Student: The target is a winged helix-turn-helix transcriptional regulator from Actinomycetes, with this sequence: MALPRTYESQNCSIARSLEVVGDRWTLLVIRSAFEGVRRFDDFQDVLGVARNVLTDRLNRLCDEGIMRRVPYQVRPERHEYRLTRKGVELWPAMMTLLMWGDRHYAPEGAPGDRRPSGL

The starting minibinder is: SSEEEQAKTIKLLRDFQKDVEEKFEKLLENNPKMYSDDEDDVPDEEEDEENKKILQKFEEDVRASYEKLLEKIEQ

The predicted pose of the binder on its target:
């Protein structure tokens, strides 16, 4: 019998958080929002992710109340994606993960690769 | 003993995490424009730019505190 592979069966706060933000693209979308990225096409340009994947991630983040859609145009309707308080509360976790990554995984010799977070 | 040194290190790490969390909560209390929960609370461009600077300064302060923590652990 294989052990359950879903994080819900793990019954811990880290496991539950990973059900929401555990995909690589999800955390990168959130990081981009902290850097001021608001619009779908800008997220796509920065991340280089397929449109269907980005759509899924932004929908999930909105469903979870981490982000919300803010209209800025009516015809055709267009909106920005902005962080809620629930979303902004991720900042300390995001920045300490970035600090750890900078220390252990930054490419050597590349200009600007070892700088602090781009915020 | 080794168990005592590990317990001291774990306490230092927990104290650091608690300090960061408390400071960030106070940052949010002092800067309610940091986030947008409804249509009435959408930061404008100047507020967005100020929020980025506030978050960047917070990161710089935390990074400095982390370096001091690493020095304590190495002692």
């Amino acid at each position: 019998m294989a052990l359950p592979r879903t994080y819900e069966s793990q019954n811990c706060s880290i496991a539950r958080s990973l059900e929401v933000v555990g995909d690589r693209w999800t955390l990168l979308v959130i990081r981009s929002a902290f850097e001021g990225v608001r619009r779908f096409d800008d997220f796509q340009d920065v991340l280089g992710v397929a449109r269907n994947v980005l759509t899924d991630r932004l929908n999930r983040l909105c469903d979870e109340g981490i982000m919300r859609r803010v209209p800025y145009q009516v015809r055709p309707e267009r909106h920005e994606y902005r962080l809620t308080r629930k979303g902004v509360e991720l900042w300390p976790a995001m920045m300490t993960l970035l600090m750890w990554g900078d220390r252990h995984y930054a490419p050597e010799g590349a200009p600007g690769d070892r700088r602090p977070s781009g915020l | 003993s080794s168990e005592e040194e590990q317990a001291k290190t774990i306490k230092l790490l927990r104290d650091f995490q608690k300090d960061v969390e408390e400071k960030f909560e106070k940052l949010l209390e002092n800067n309610p424009k940091m986030y947008s929960d409804d249509e009435d609370d959408v930061p404008d461009e100047e507020e967005d730019e100020e929020n980025k600077k506030i978050l960047q300064k917070f990161e710089e302060d935390v990074r400095a505190s982390y370096e001091k923590l690493l020095e304590k652990i190495e002692q």

Tutor: Every structure and effect here comes from a computed model of the interface, not from measurement.

Student: What happens with L55->F/R63->A? In the binder's second helix, L55 rests against the target's F34 and W91, while R63 lies on M99 and forms a salt bridge with D102.

Tutor: That variant is predicted to bind worse. It has no reliable modelled pose, so its contacts are unknown. Phenylalanine may crowd the target's aromatics, or alanine may give up too much contact, but the two effects cannot be separated.

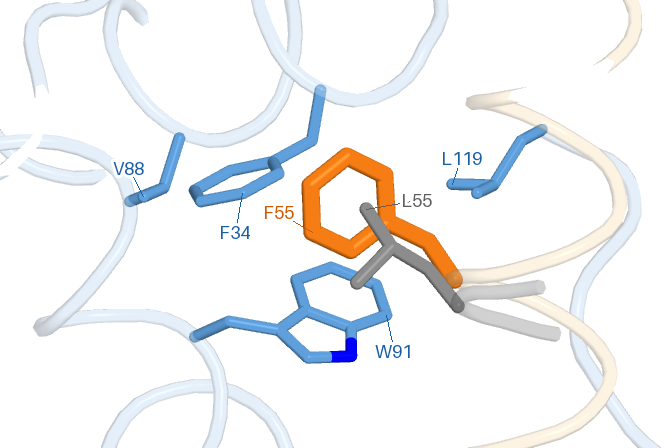
L55->F beside target F34, V88 and W91, with the old side chain in gray, the new one in orange and target residues in blue. The close-ups each come from a single predicted structure, whose polar contacts are dashed; the description keeps to bonds found in a majority of the models.

Student: And E25->Y/R63->K? Binder E25, in the first helix, pairs with the target's R85 but sits near the negative E89, and R63 again meets M99 and D102.

Tutor: Predicted binding is about the same. Y25 leans on E89 and K63 keeps the M99 contact, but both salt bridges go, as does binder F58's contact with W91. Relief of the charge repulsion may offset those losses.

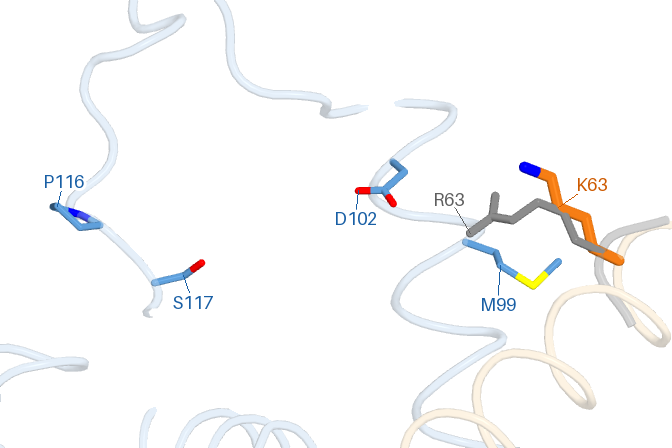
R63->K near target M99 and D102.

Student: What about S36->E, in the loop between the binder's helices? The serine hydrogen-bonds to target R68, touches R82 and makes a backbone-to-backbone bond with L83.

Tutor: It is expected to reduce affinity, and the model cannot place the binder with confidence. Despite the nearby arginines, a long charged side chain may not fit where the two backbones come so close.

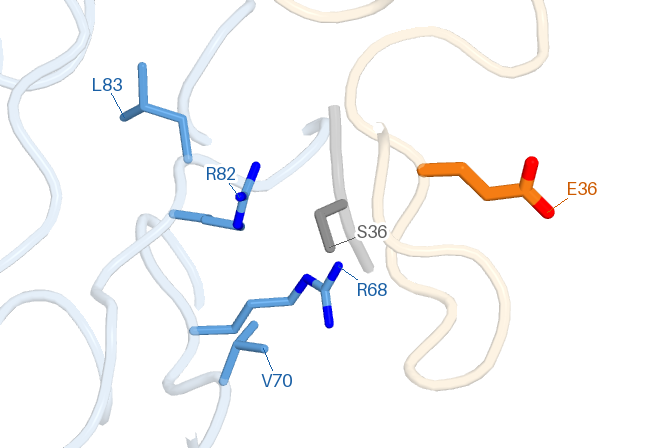
S36->E among target R68, V70, R82 and L83.

Student: In the same loop, binder E39 only grazes target R68. How does E39->L fare?

Tutor: The calculation shows no real preference. Leucine settles against R68 and V70, but binder S36 loses its hydrogen bonds to R68, perhaps an even trade. The starting design remains the running best.

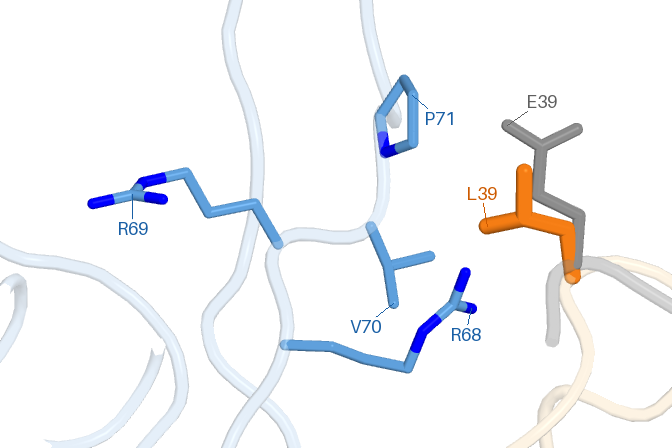
E39->L beside target R68 and V70.

Student: What does F24->V/D37->Q do? Binder F24, in the first helix, nestles against V88, W91 and P92, and loop residue D37 hydrogen-bonds to the backbone of target R85.

Tutor: It is predicted to weaken binding greatly, leaving no trustworthy pose. Valine probably covers less of that hydrophobic patch, and glutamine may be too long for the backbone bond. Either could be responsible.

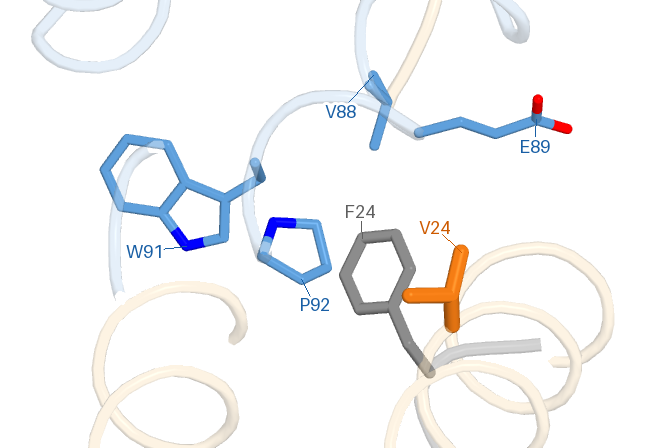
F24->V facing target V88, W91 and P92.

Student: And Y35->N/D37->E? The binder's Y35 lies along target T84, R85 and V88 and hydrogen-bonds to R85, whose backbone D37 also holds.

Tutor: This pair is strongly disfavored by the calculation, and its placement is uncertain. Asparagine lacks the ring's broad surface, while glutamate keeps the charge but alters the reach. Shape may matter in this loop, though neither change is isolated.

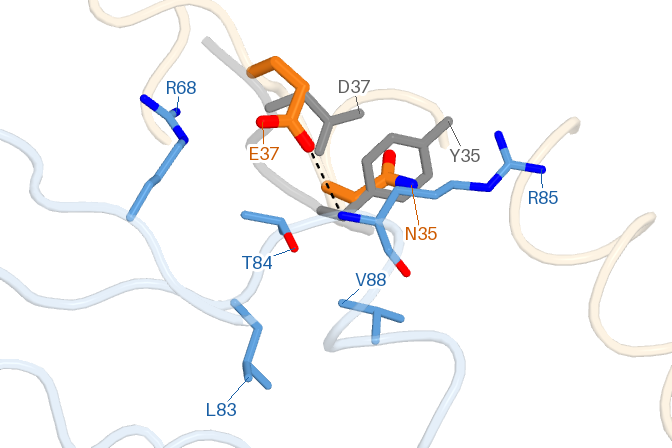
Y35->N/D37->E near target T84, R85 and V88.

Student: How about L28->D/D38->L? Binder L28, in the first helix, touches target R85, and the backbone of loop residue D38 hydrogen-bonds to R68.

Tutor: Together they are expected to hurt, with no dependable structure to inspect. Aspartate may be a poor substitute for a nonpolar contact, or leucine may disturb the loop.

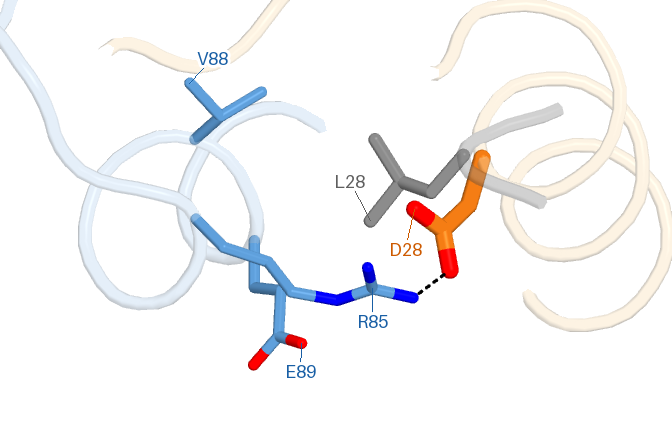
L28->D near target R85, V88 and E89.

Student: What comes of S36->T/K52->I? Binder S36 contacts R68, R82 and L83, while K52, in the second helix, just brushes target F34 and E35.

Tutor: This variant is predicted to bind better and becomes the running best. T36 keeps the R82 contact and the L83 backbone bond but drops the bonds to R68. I52 lightly touches F34, E35 and G36, and binder L28 now reaches V88. Compact threonine may fit where glutamate does not, but the contacts don't show which change brings the gain.

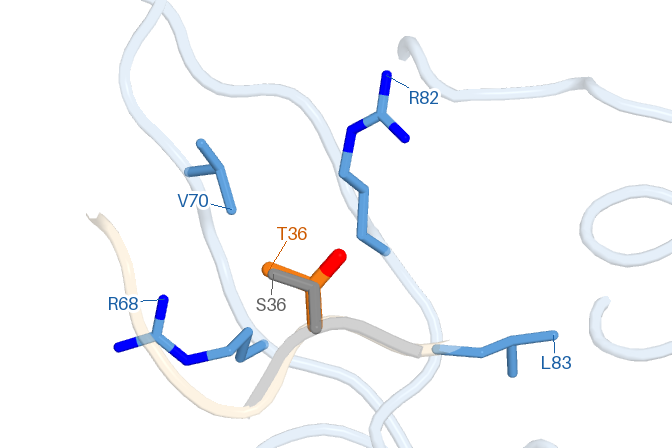
S36->T among target R68, V70, R82 and L83.

Student: On that background, what does V62->A do? This valine in the binder's second helix touches target M95.

Tutor: Expected affinity hardly moves, so valine stays. Alanine still reaches M95, which suggests that valine's extra methyl groups add little.

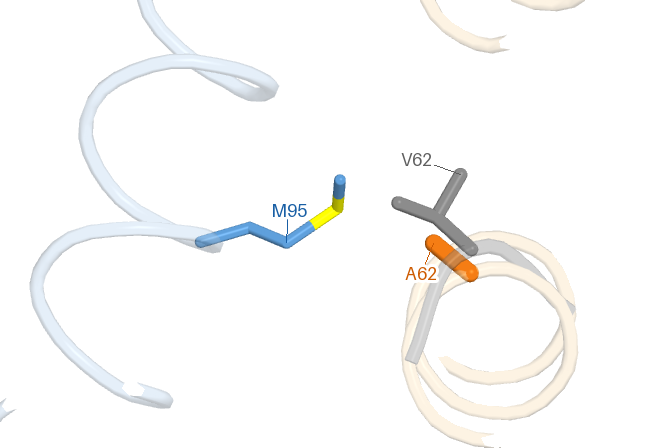
V62->A next to target M95.

Student: And F58->D, one helical turn away? The binder's phenylalanine sits against target W91 and M95.

Tutor: It is expected to enhance affinity, and D58 joins the running best. The aspartate hydrogen-bonds to W91, presumably at the ring NH, so even a tryptophan can reward a polar partner. The neighbors adjust too: binder E59 gains a salt bridge with R31, V20 meets P92 and I52 closes on G36. Binder E25 no longer sits near E89, and V62 leaves M95. These shifts may share in the gain.

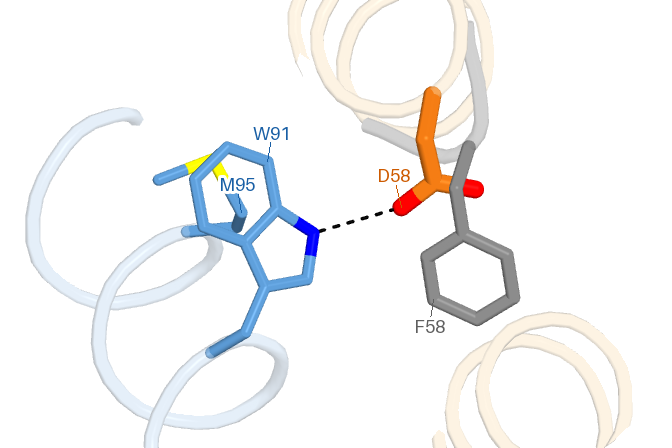
F58->D beside target W91 and M95.

Student: What if D58->I replaces the aspartate that bonds to target W91?

Tutor: Binding is predicted to weaken, so D58 stays. Isoleucine touches W91 but cannot hydrogen-bond to it, and binder L55 and E59 lose their W91 contacts. Binder Y35 gains a bond to R85 and R63 reaches M95, apparently without compensating. Aspartate outdoes both hydrophobic residues here, which points to the value of its hydrogen bond.

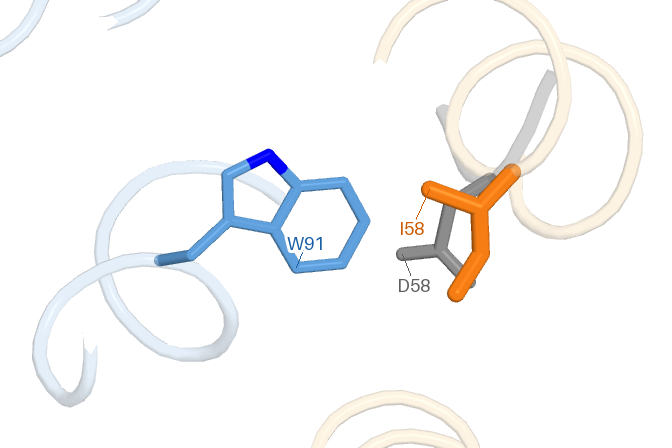
D58->I next to target W91.

Student: What about Y35->I? In the running best, this loop tyrosine covers target T84, R85 and V88.

Tutor: That variant is predicted to bind far worse. Isoleucine keeps R85 and V88 but misses T84. Binder L28 also loses R85 and V62 loses M99, although E21 picks up P92. Hydrophobicity alone seems insufficient, and the long, flat ring may help seat the whole binder.

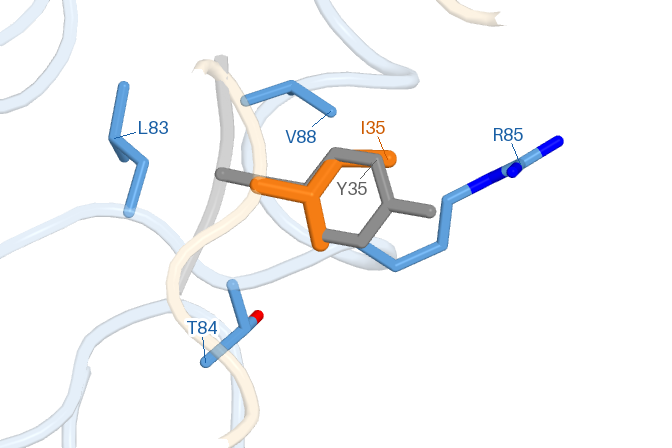
Y35->I near target T84, R85 and V88.

Student: How does V62->F/L70->I turn out? Along the binder's second helix, V62 now touches target M99, and L70 touches R103.

Tutor: The calculation favors it, making it the running best. F62 spreads across M95, T96 and M99, while I70 keeps the R103 contact. Flexible methionines suit an aromatic ring, which could cover a surface that valine and alanine leave mostly open. That is a plausible reason, though the two changes come together.

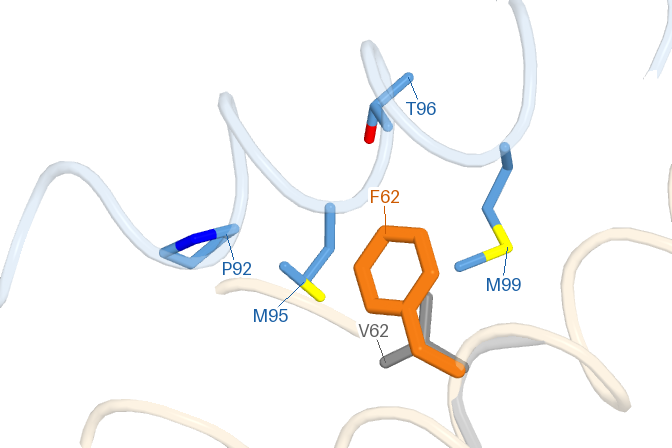
V62->F against target M95, T96 and M99.

Student: And Y35->T/I70->D? Binder Y35 lies on T84, R85 and V88, here with a hydrogen bond to R85, and I70 rests on R103.

Tutor: The pair is expected to reduce affinity. T35 touches the same three residues but lacks the hydrogen bond. D70 forms a salt bridge with R103, yet binder E74 loses its own, and P43 leaves R82. The new bridge may merely replace the old one, and losing the ring may be costly, as the other changes at position 35 suggest.

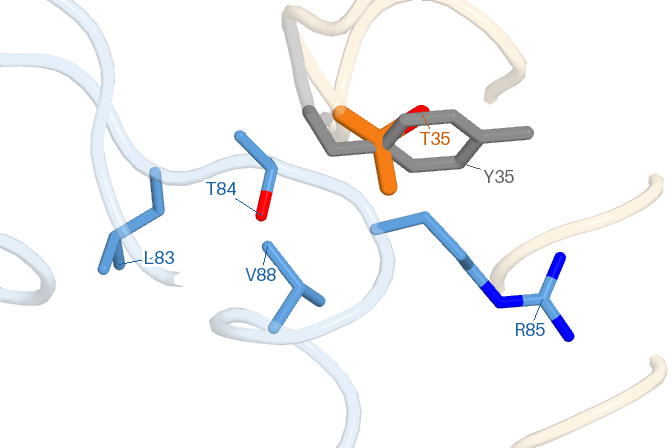
Y35->T near target T84, R85 and V88.

Student: What does I70->Q do to the binder's contact with target R103?

Tutor: The contact survives, and predicted binding is essentially unchanged. Binder R63 loses its touch on P111. Position 70 seems not to need a hydrophobic side chain, but I70 remains in the running best.

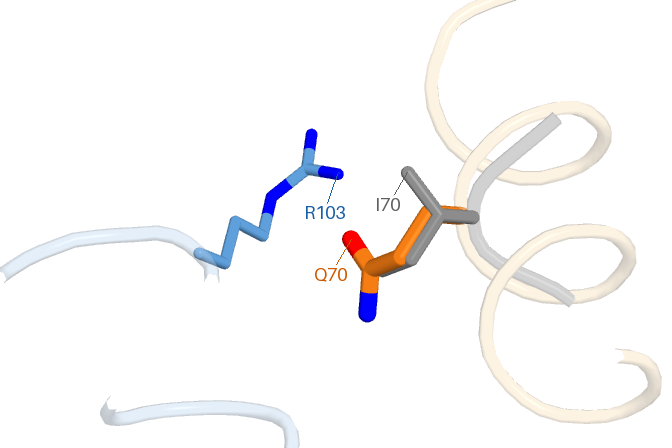
I70->Q beside target R103.

Student: What about L28->V/D48->N? Binder L28 contacts R85 and V88, and D48, in the second helix, forms salt bridges with target R38 and R82.

Tutor: It is predicted to bind worse and is not kept. V28 falls short of V88, and neutral N48 retains only a hydrogen bond to R82. Binder P43 loses R82, while E45 pairs with R38 and F24 touches E89. Shorter reach, lost charge or both could explain the decline.

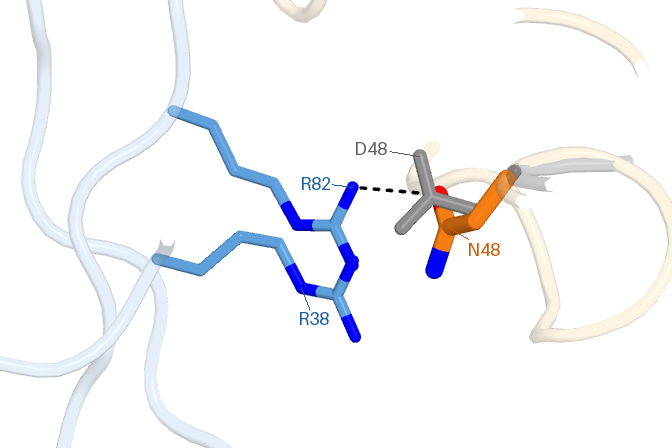
D48->N facing target R38 and R82.

Student: Which design is best overall?

Tutor: The one carrying S36->T/K52->I/F58->D/V62->F/L70->I, which has a confidently modelled interface and is predicted to bind far better than the start. Its sequence is: SSEEEQAKTIKLLRDFQKDVEEKFEKLLENNPKMYTDDEDDVPDEEEDEENIKILQKDEEDFRASYEKLIEKIEQ

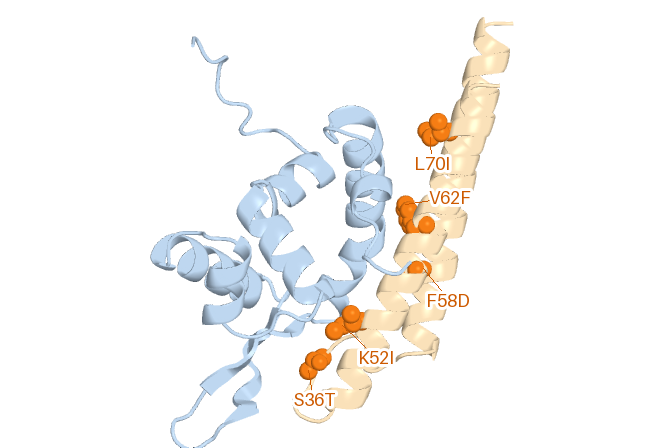
The final complex, with the target in pale blue, the binder in pale orange and side chains that differ from the start as orange spheres.

Student: So what does this target want from a binder?

Tutor: The predictions favor nonpolar cover along the target helix running from V88 to M99, with well-placed polar partners alongside. Binder F24 covers V88, W91 and P92, L28 meets R85 and V88, L55 meets F34 and W91, and F62 spans M95, T96 and M99. At position 58, they prefer an aspartate that hydrogen-bonds to W91 over phenylalanine or isoleucine.

In the binder's loop, they favor tyrosine at 35 over T84, R85 and V88, a compact residue at 36 beside the L83 backbone, and aspartate at 37 for the R85 backbone. The target's arginines find acidic partners: binder D48 for R38 and R82, E59 for R31, E25 for R85 and E74 for R103. Positions 25, 39 and 70 look tolerant of at least some substitutions.

The calculation argues most clearly against isoleucine at 35, glutamate at 36 and isoleucine at 58. Shrinking F24, L28 or R63, enlarging L55, lengthening D37, or removing the charge of D38 or D48 also looks risky, though that evidence comes only from paired changes.